Biochemist: The target is a pyridoxamine 5'-phosphate oxidase family protein from Intrasporangiaceae: MTRGDGVVSKIGREESWQLLRSTSFGRIGYRLRGRTRITPVNYVVDGSRIVFRTAEGSKFFALKIEDDVALQTDHYDEDHAWSVLVHGIAREITDEPGTADVVARLRPWVPTRKDHVFAIDVDKVRGRRFVLDRSPDWAI

The starting nanobody, numbered sequentially along its chain: QVQLVESGGGLVQPRGSLRLSCAASGFTSSIFLVSWYRQAPGKEREMVSTIQAKGGITNYSDSVKGRFTISRDNAKNTVYLHMNSLKPEDTAVYYCNALTVLGSPWGQGTQVTVSS

Predicted complex (target, then binder):
């Protein structure tokens, strides 16, 4: 009863989306040549998809080859935490109509000459809420 | 422990404008996100617009992009929804929602009616 029962609960789909909208910083997980990579990302929610920028480099080329991605964001304090995990398909939208308006809502990352803009078409959203207990039962 | 009160609804002609207000009180420092939702008769409640408590990033549903603007006044703990170019399909009860770590309380709702 003390090992996670009652201290971890599922968050419904709509509230999970609210949590995604409540922040703009997370991590994107992707594959590059058989290895799992996780890097920080600044993102914005646009309708039912998640938009981010990336410069040309290994992440850009990895996303062109294997578009199955995960995105995760979270928050915690001494007593409570939440985490939201998204799975979906990343596709480049740099030249699509309306992309400039979405990009304007992204926080500046680092000024670059040219960035690629990707959207994650979301397949699955999973949110979880935690009550943080300092009991030794959580030390495993 | 957060209370929300909406105001500003009413009857308006097509292509008219309205400003809705959502005044927050109580433990407002716990809010991560303030949202406007709407529910038309016989339909599910749907997201209209959101604004982050920190950073101020906004989001809009596709049906209202370019016509509605969400903003906030931190001194008054109030979030506004500026509705322009209103259409009959915007007719609904509009609800304010505040997302906190422990829950997401709702306001009572305010009716917006766009006449044909």

Structural biologist: All structures and binding effects here come from computational prediction, not measurement.

Biochemist: The binder's CDR3 residue Leu99 rests against target helix residues Glu15, Gln18 and Leu19. Is L99R neutral for binding?

Structural biologist: No, it's predicted to be strongly detrimental, with no reliable pose. A long, charged side chain probably suits this partly hydrophobic patch poorly.

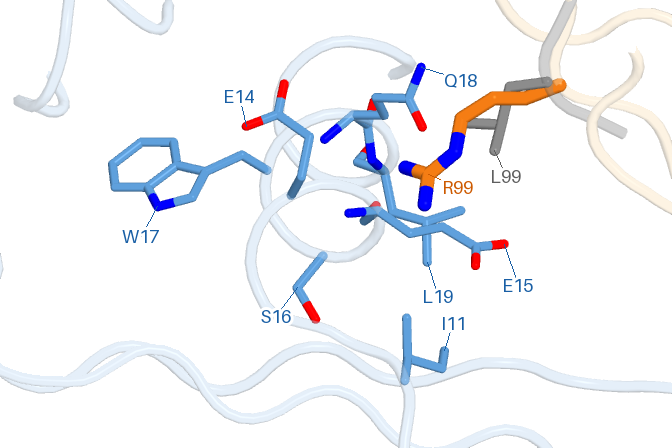
L99R overlaid on the earlier pose near Glu15, Gln18 and Leu19, with the old side chain gray, the new orange and target residues blue. Dashes in these pictures mark polar contacts in a single prediction; the text follows the consensus of the predictions, so the two can differ.

Biochemist: Does L99Q tend to improve or spoil binding when paired with S104E, at a CDR3 serine that grazes the target's Gln18?

Structural biologist: The pair spoils predicted binding badly, leaving placement uncertain. Losing leucine's nonpolar contact could explain it, but the mutations can't be separated.

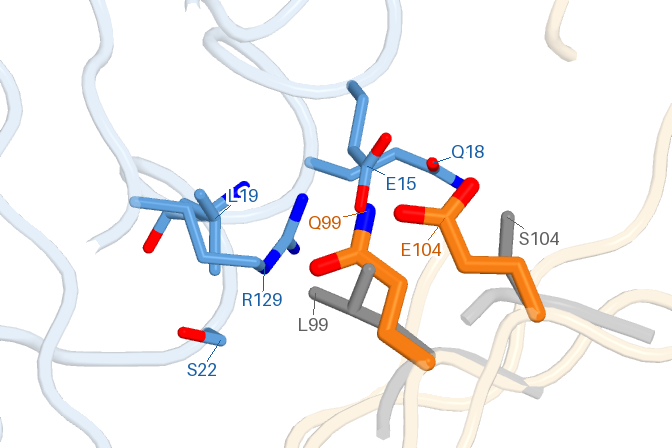
L99Q and S104E overlaid on the earlier pose near Gln18, Leu19 and Arg129.

Biochemist: In CDR2, Gly55's backbone hydrogen-bonds to the target's Arg107. What is the expected effect of G55S?

Structural biologist: It's expected to diminish binding, and the pose becomes doubtful. The loop may need a backbone shape that glycine adopts more easily.

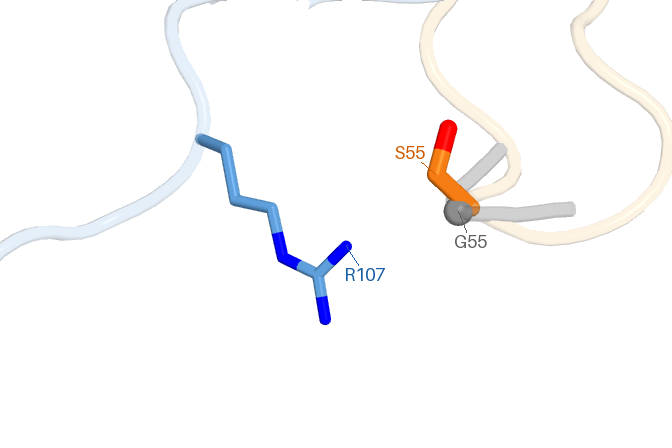
G55S beside the target's Arg107.

Biochemist: Assume F32R is introduced in CDR1, where phenylalanine lies against the target's His75. Is binding predicted to drop?

Structural biologist: No, it's predicted to rise, and this candidate becomes the reference. Arg32 still contacts His75. The binder's Ser35 gains a hydrogen bond to target Gln18 while its Asn97 loses one, and packing against target Thr23 and Glu15 lapses. These shifts don't clearly explain the gain.

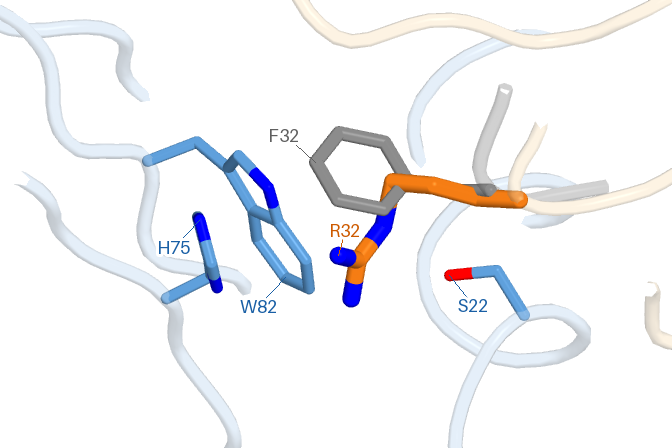
F32R near Ser22, His75 and Trp82.

Biochemist: With CDR1's Ser35 now bonded to Gln18, does an S35L variant hold the target more tightly?

Structural biologist: Seemingly not; its predicted grip loosens greatly, with no dependable pose. Leucine lacks the bonding hydroxyl and may crowd the site.

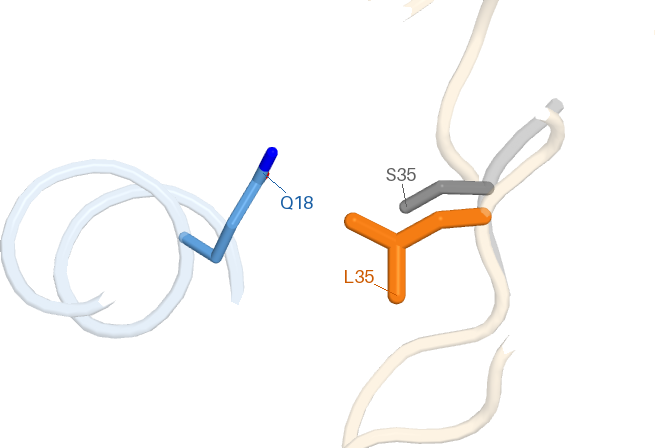
S35L beside the target's Gln18.

Biochemist: CDR1's Leu33 sits against the target's Gln18, Arg21 and Ser22. Is L33Q neutral together with S35H, at that same serine?

Structural biologist: No, the pair is highly detrimental in the prediction and can't be placed reliably. Either lost nonpolar packing or histidine's bulk could be responsible.

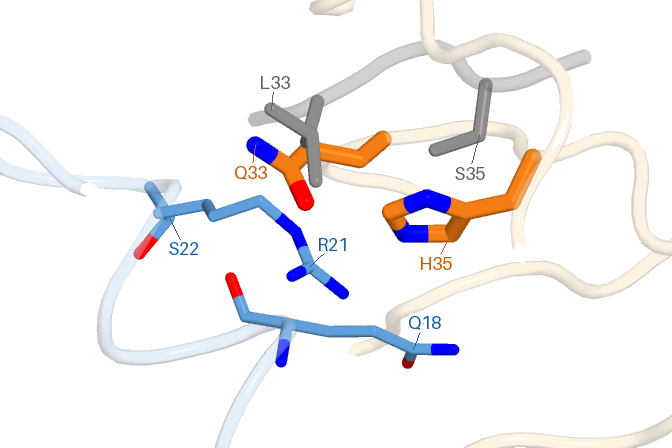
L33Q and S35H near Gln18, Arg21 and Ser22.

Biochemist: Do R32Q and S35Y, replacing the binder's contacts with His75 and Gln18 respectively, improve or spoil binding?

Structural biologist: They're predicted to spoil it severely, with no clear pose. I suspect tyrosine, since every larger residue at 35 has accompanied a loss, but glutamine isn't tested alone.

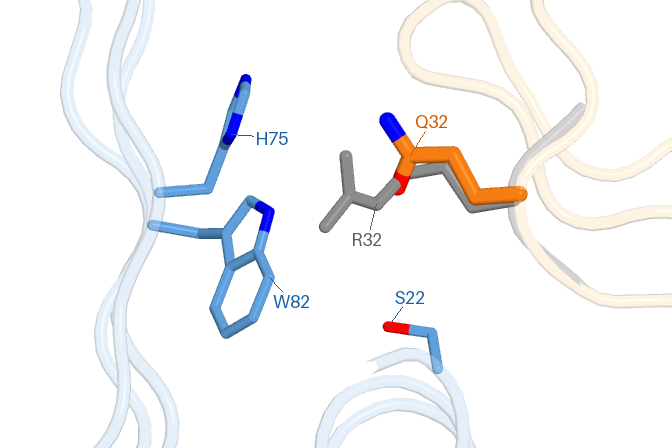
R32Q overlaid on the earlier pose near Ser22, His75 and Trp82.

Biochemist: In CDR2, Thr50 touches the target's Arg21, while Asn59 touches Arg21 and Val45 and hydrogen-bonds to Arg105. What should we expect from T50E with N59Q?

Structural biologist: Much weaker predicted binding, and an uncertain pose. Glutamate could in principle pair with Arg21, but both mutations lengthen side chains where space may be tight.

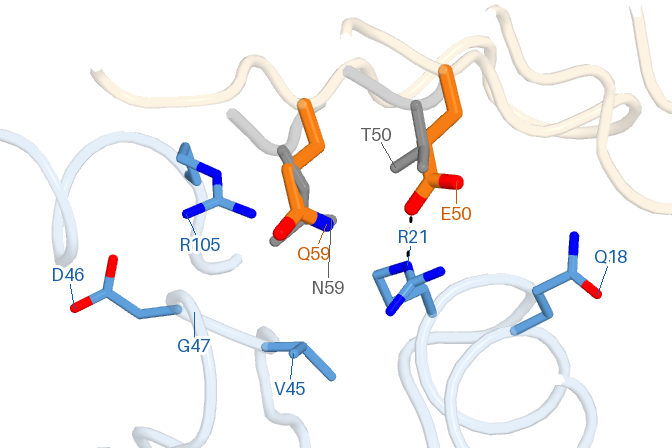
T50E and N59Q near Arg21, Val45 and Arg105.

Biochemist: Suppose R32E reverses the binder's charge beside His75. Is binding predicted to drop?

Structural biologist: No, it's predicted to stay about level, so the reference keeps arginine. Glu32 trades the His75 contact for a hydrogen bond to the target's Trp82. Apparently either charge can find a partner here.

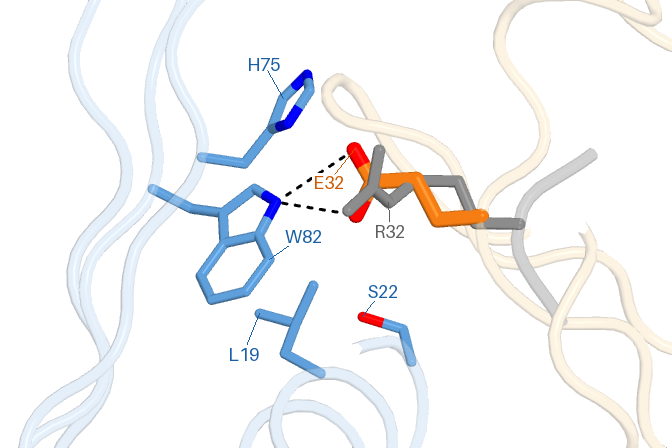
R32E near His75 and Trp82.

Biochemist: Does L33I, at the leucine against Gln18, Arg21 and Ser22, tighten the hold?

Structural biologist: Seemingly not; the modelled hold is far looser and the placement unreliable. Isoleucine is similarly hydrophobic but branches nearer the backbone, so shape probably matters.

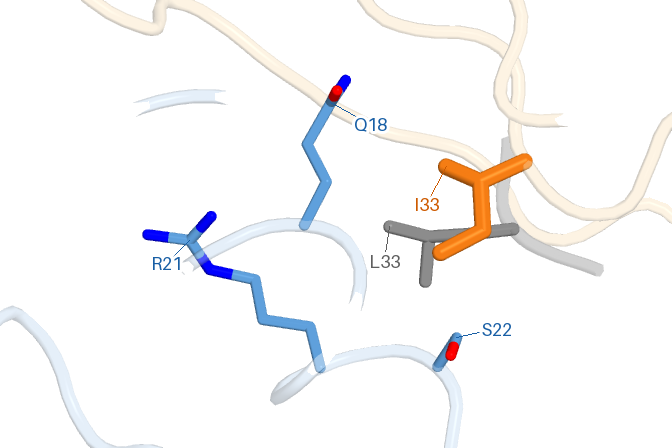
L33I near Gln18, Arg21 and Ser22.

Biochemist: In the reference, Leu99 contacts the target's Gln18 and Leu19. Is L99N a neutral change?

Structural biologist: No, it's predicted to be very damaging, with no trustworthy pose. Asparagine is near leucine's size, so together with the arginine and glutamine candidates, this points to polarity as the problem.

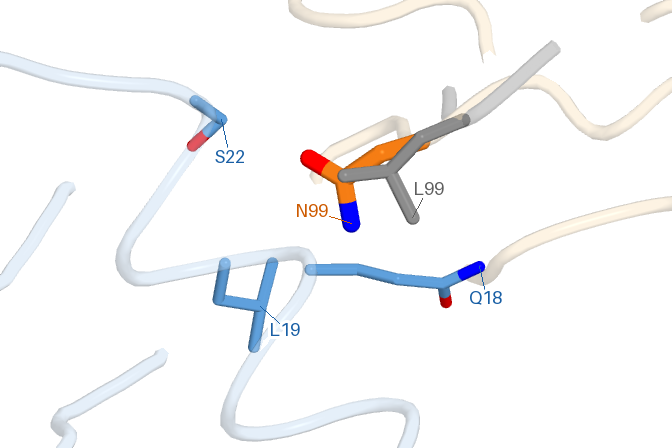
L99N near Gln18, Leu19 and Ser22.

Biochemist: CDR2's Gln52 hydrogen-bonds to the backbone of target Arg21 and Thr23 and touches Ser22. Does Q52E help or harm binding?

Structural biologist: It harms predicted binding greatly, leaving the pose unresolved. Glutamate keeps the shape but can't donate hydrogen bonds to backbone carbonyls, as glutamine probably does.

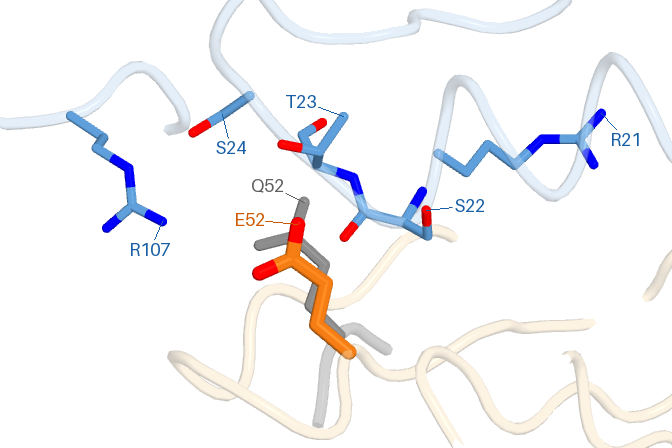
Q52E near Arg21, Ser22 and Thr23.

Biochemist: And what is the expected effect of Q52Y on that same backbone-bonding glutamine?

Structural biologist: Binding is expected to diminish sharply, again without a reliable pose. Tyrosine can donate a hydrogen bond, but its rigid ring probably can't reproduce the amide's geometry.

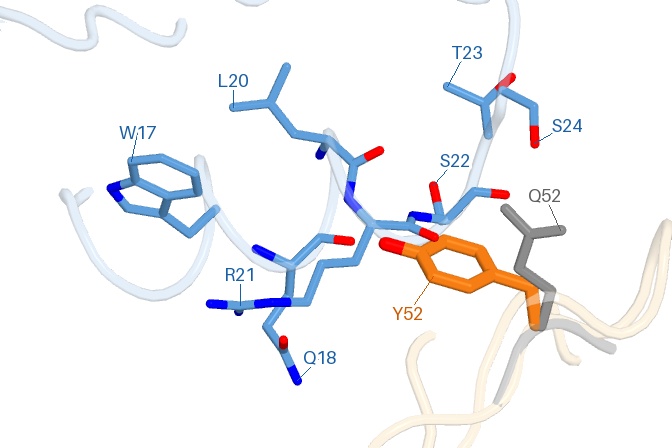
Q52Y overlaid on the earlier pose near Arg21, Ser22 and Thr23.

Biochemist: Assume L99V, beside Gln18 and Leu19, comes with G103P, at a CDR3 glycine lacking any consistent target contact. Is binding predicted to fall?

Structural biologist: No, it's predicted to rise, and both mutations enter the reference. Val99 only brushes the target's Gln18, Leu19 and Ser22, while Pro103 settles against Arg129 and the binder's Val101 gains contact with His80. Valine keeps the position nonpolar and proline may stiffen the loop, but neither can be credited alone.

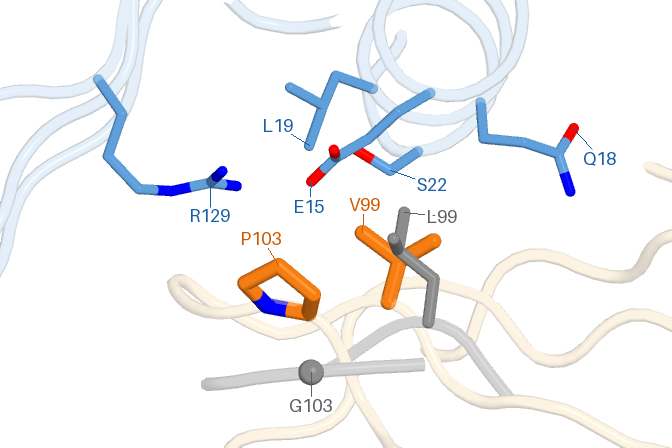
L99V and G103P near Gln18, Leu19, Ser22 and Arg129.

Biochemist: Besides touching His80, CDR3's Val101 hydrogen-bonds through its backbone to the target's Arg129. Does the V101M variant grip more tightly?

Structural biologist: Seemingly yes; predicted binding improves, making this the reference. Met101 keeps the backbone bond and lies against the target's His75, Tyr76, Asp77, His80, Ala81 and Trp82. Its longer, flexible side chain likely fills an aromatic-rich surface beyond valine's reach.

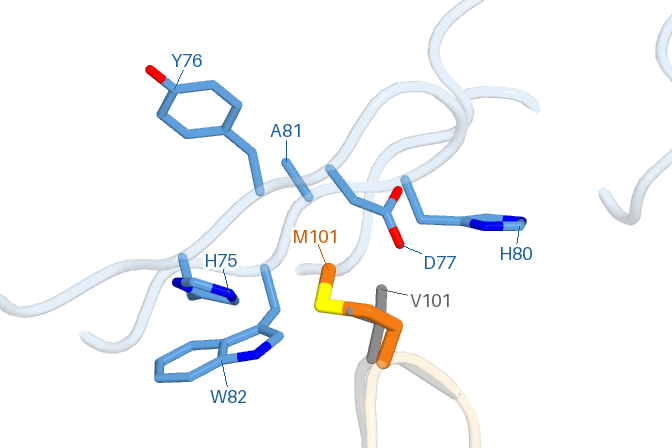
V101M among His75, Tyr76, Asp77, His80, Ala81 and Trp82.

Biochemist: Which design comes out best overall?

Structural biologist: The one carrying F32R, L99V, V101M and G103P. Its predicted binding is far better than the starting design's, though confidence in the interface is moderate: QVQLVESGGGLVQPRGSLRLSCAASGFTSSIRLVSWYRQAPGKEREMVSTIQAKGGITNYSDSVKGRFTISRDNAKNTVYLHMNSLKPEDTAVYYCNAVTMLPSPWGQGTQVTVSS

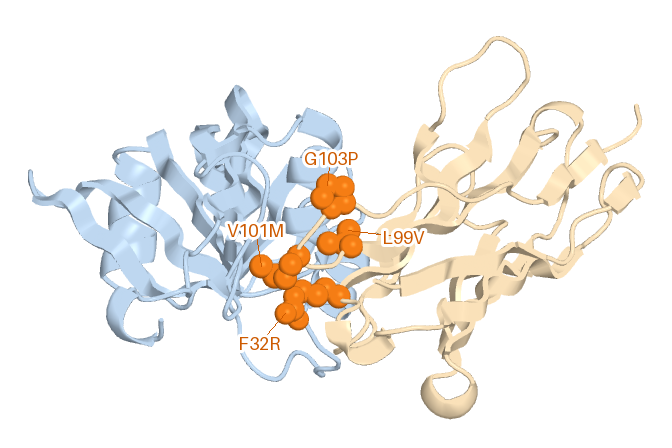
The final complex, with the target pale blue, the binder pale orange and the mutated side chains as orange spheres.

Biochemist: So what does this target want from a binder?

Structural biologist: Along the target helix bearing Gln18, the predictions favor a close fit: leucine at binder position 33, a small serine at 35 and a nonpolar residue at 99. Gln52's amide bonds to the target backbone just where that helix ends. The binder's Tyr37 also bonds to Glu14 and Gln18, and its Thr58 and Asn59 to Arg105, though none is varied alone.

On the target's strands, they favor a long hydrophobic residue at binder position 101, a long charged one at 32 near His75 and Trp82, and proline at 103 against Arg129, at least alongside Val99.

They disfavor polar residues at 99, bulk at 35, isoleucine at 33, glutamate or tyrosine at 52, serine in place of Gly55, and lengthening 50 and 59 together.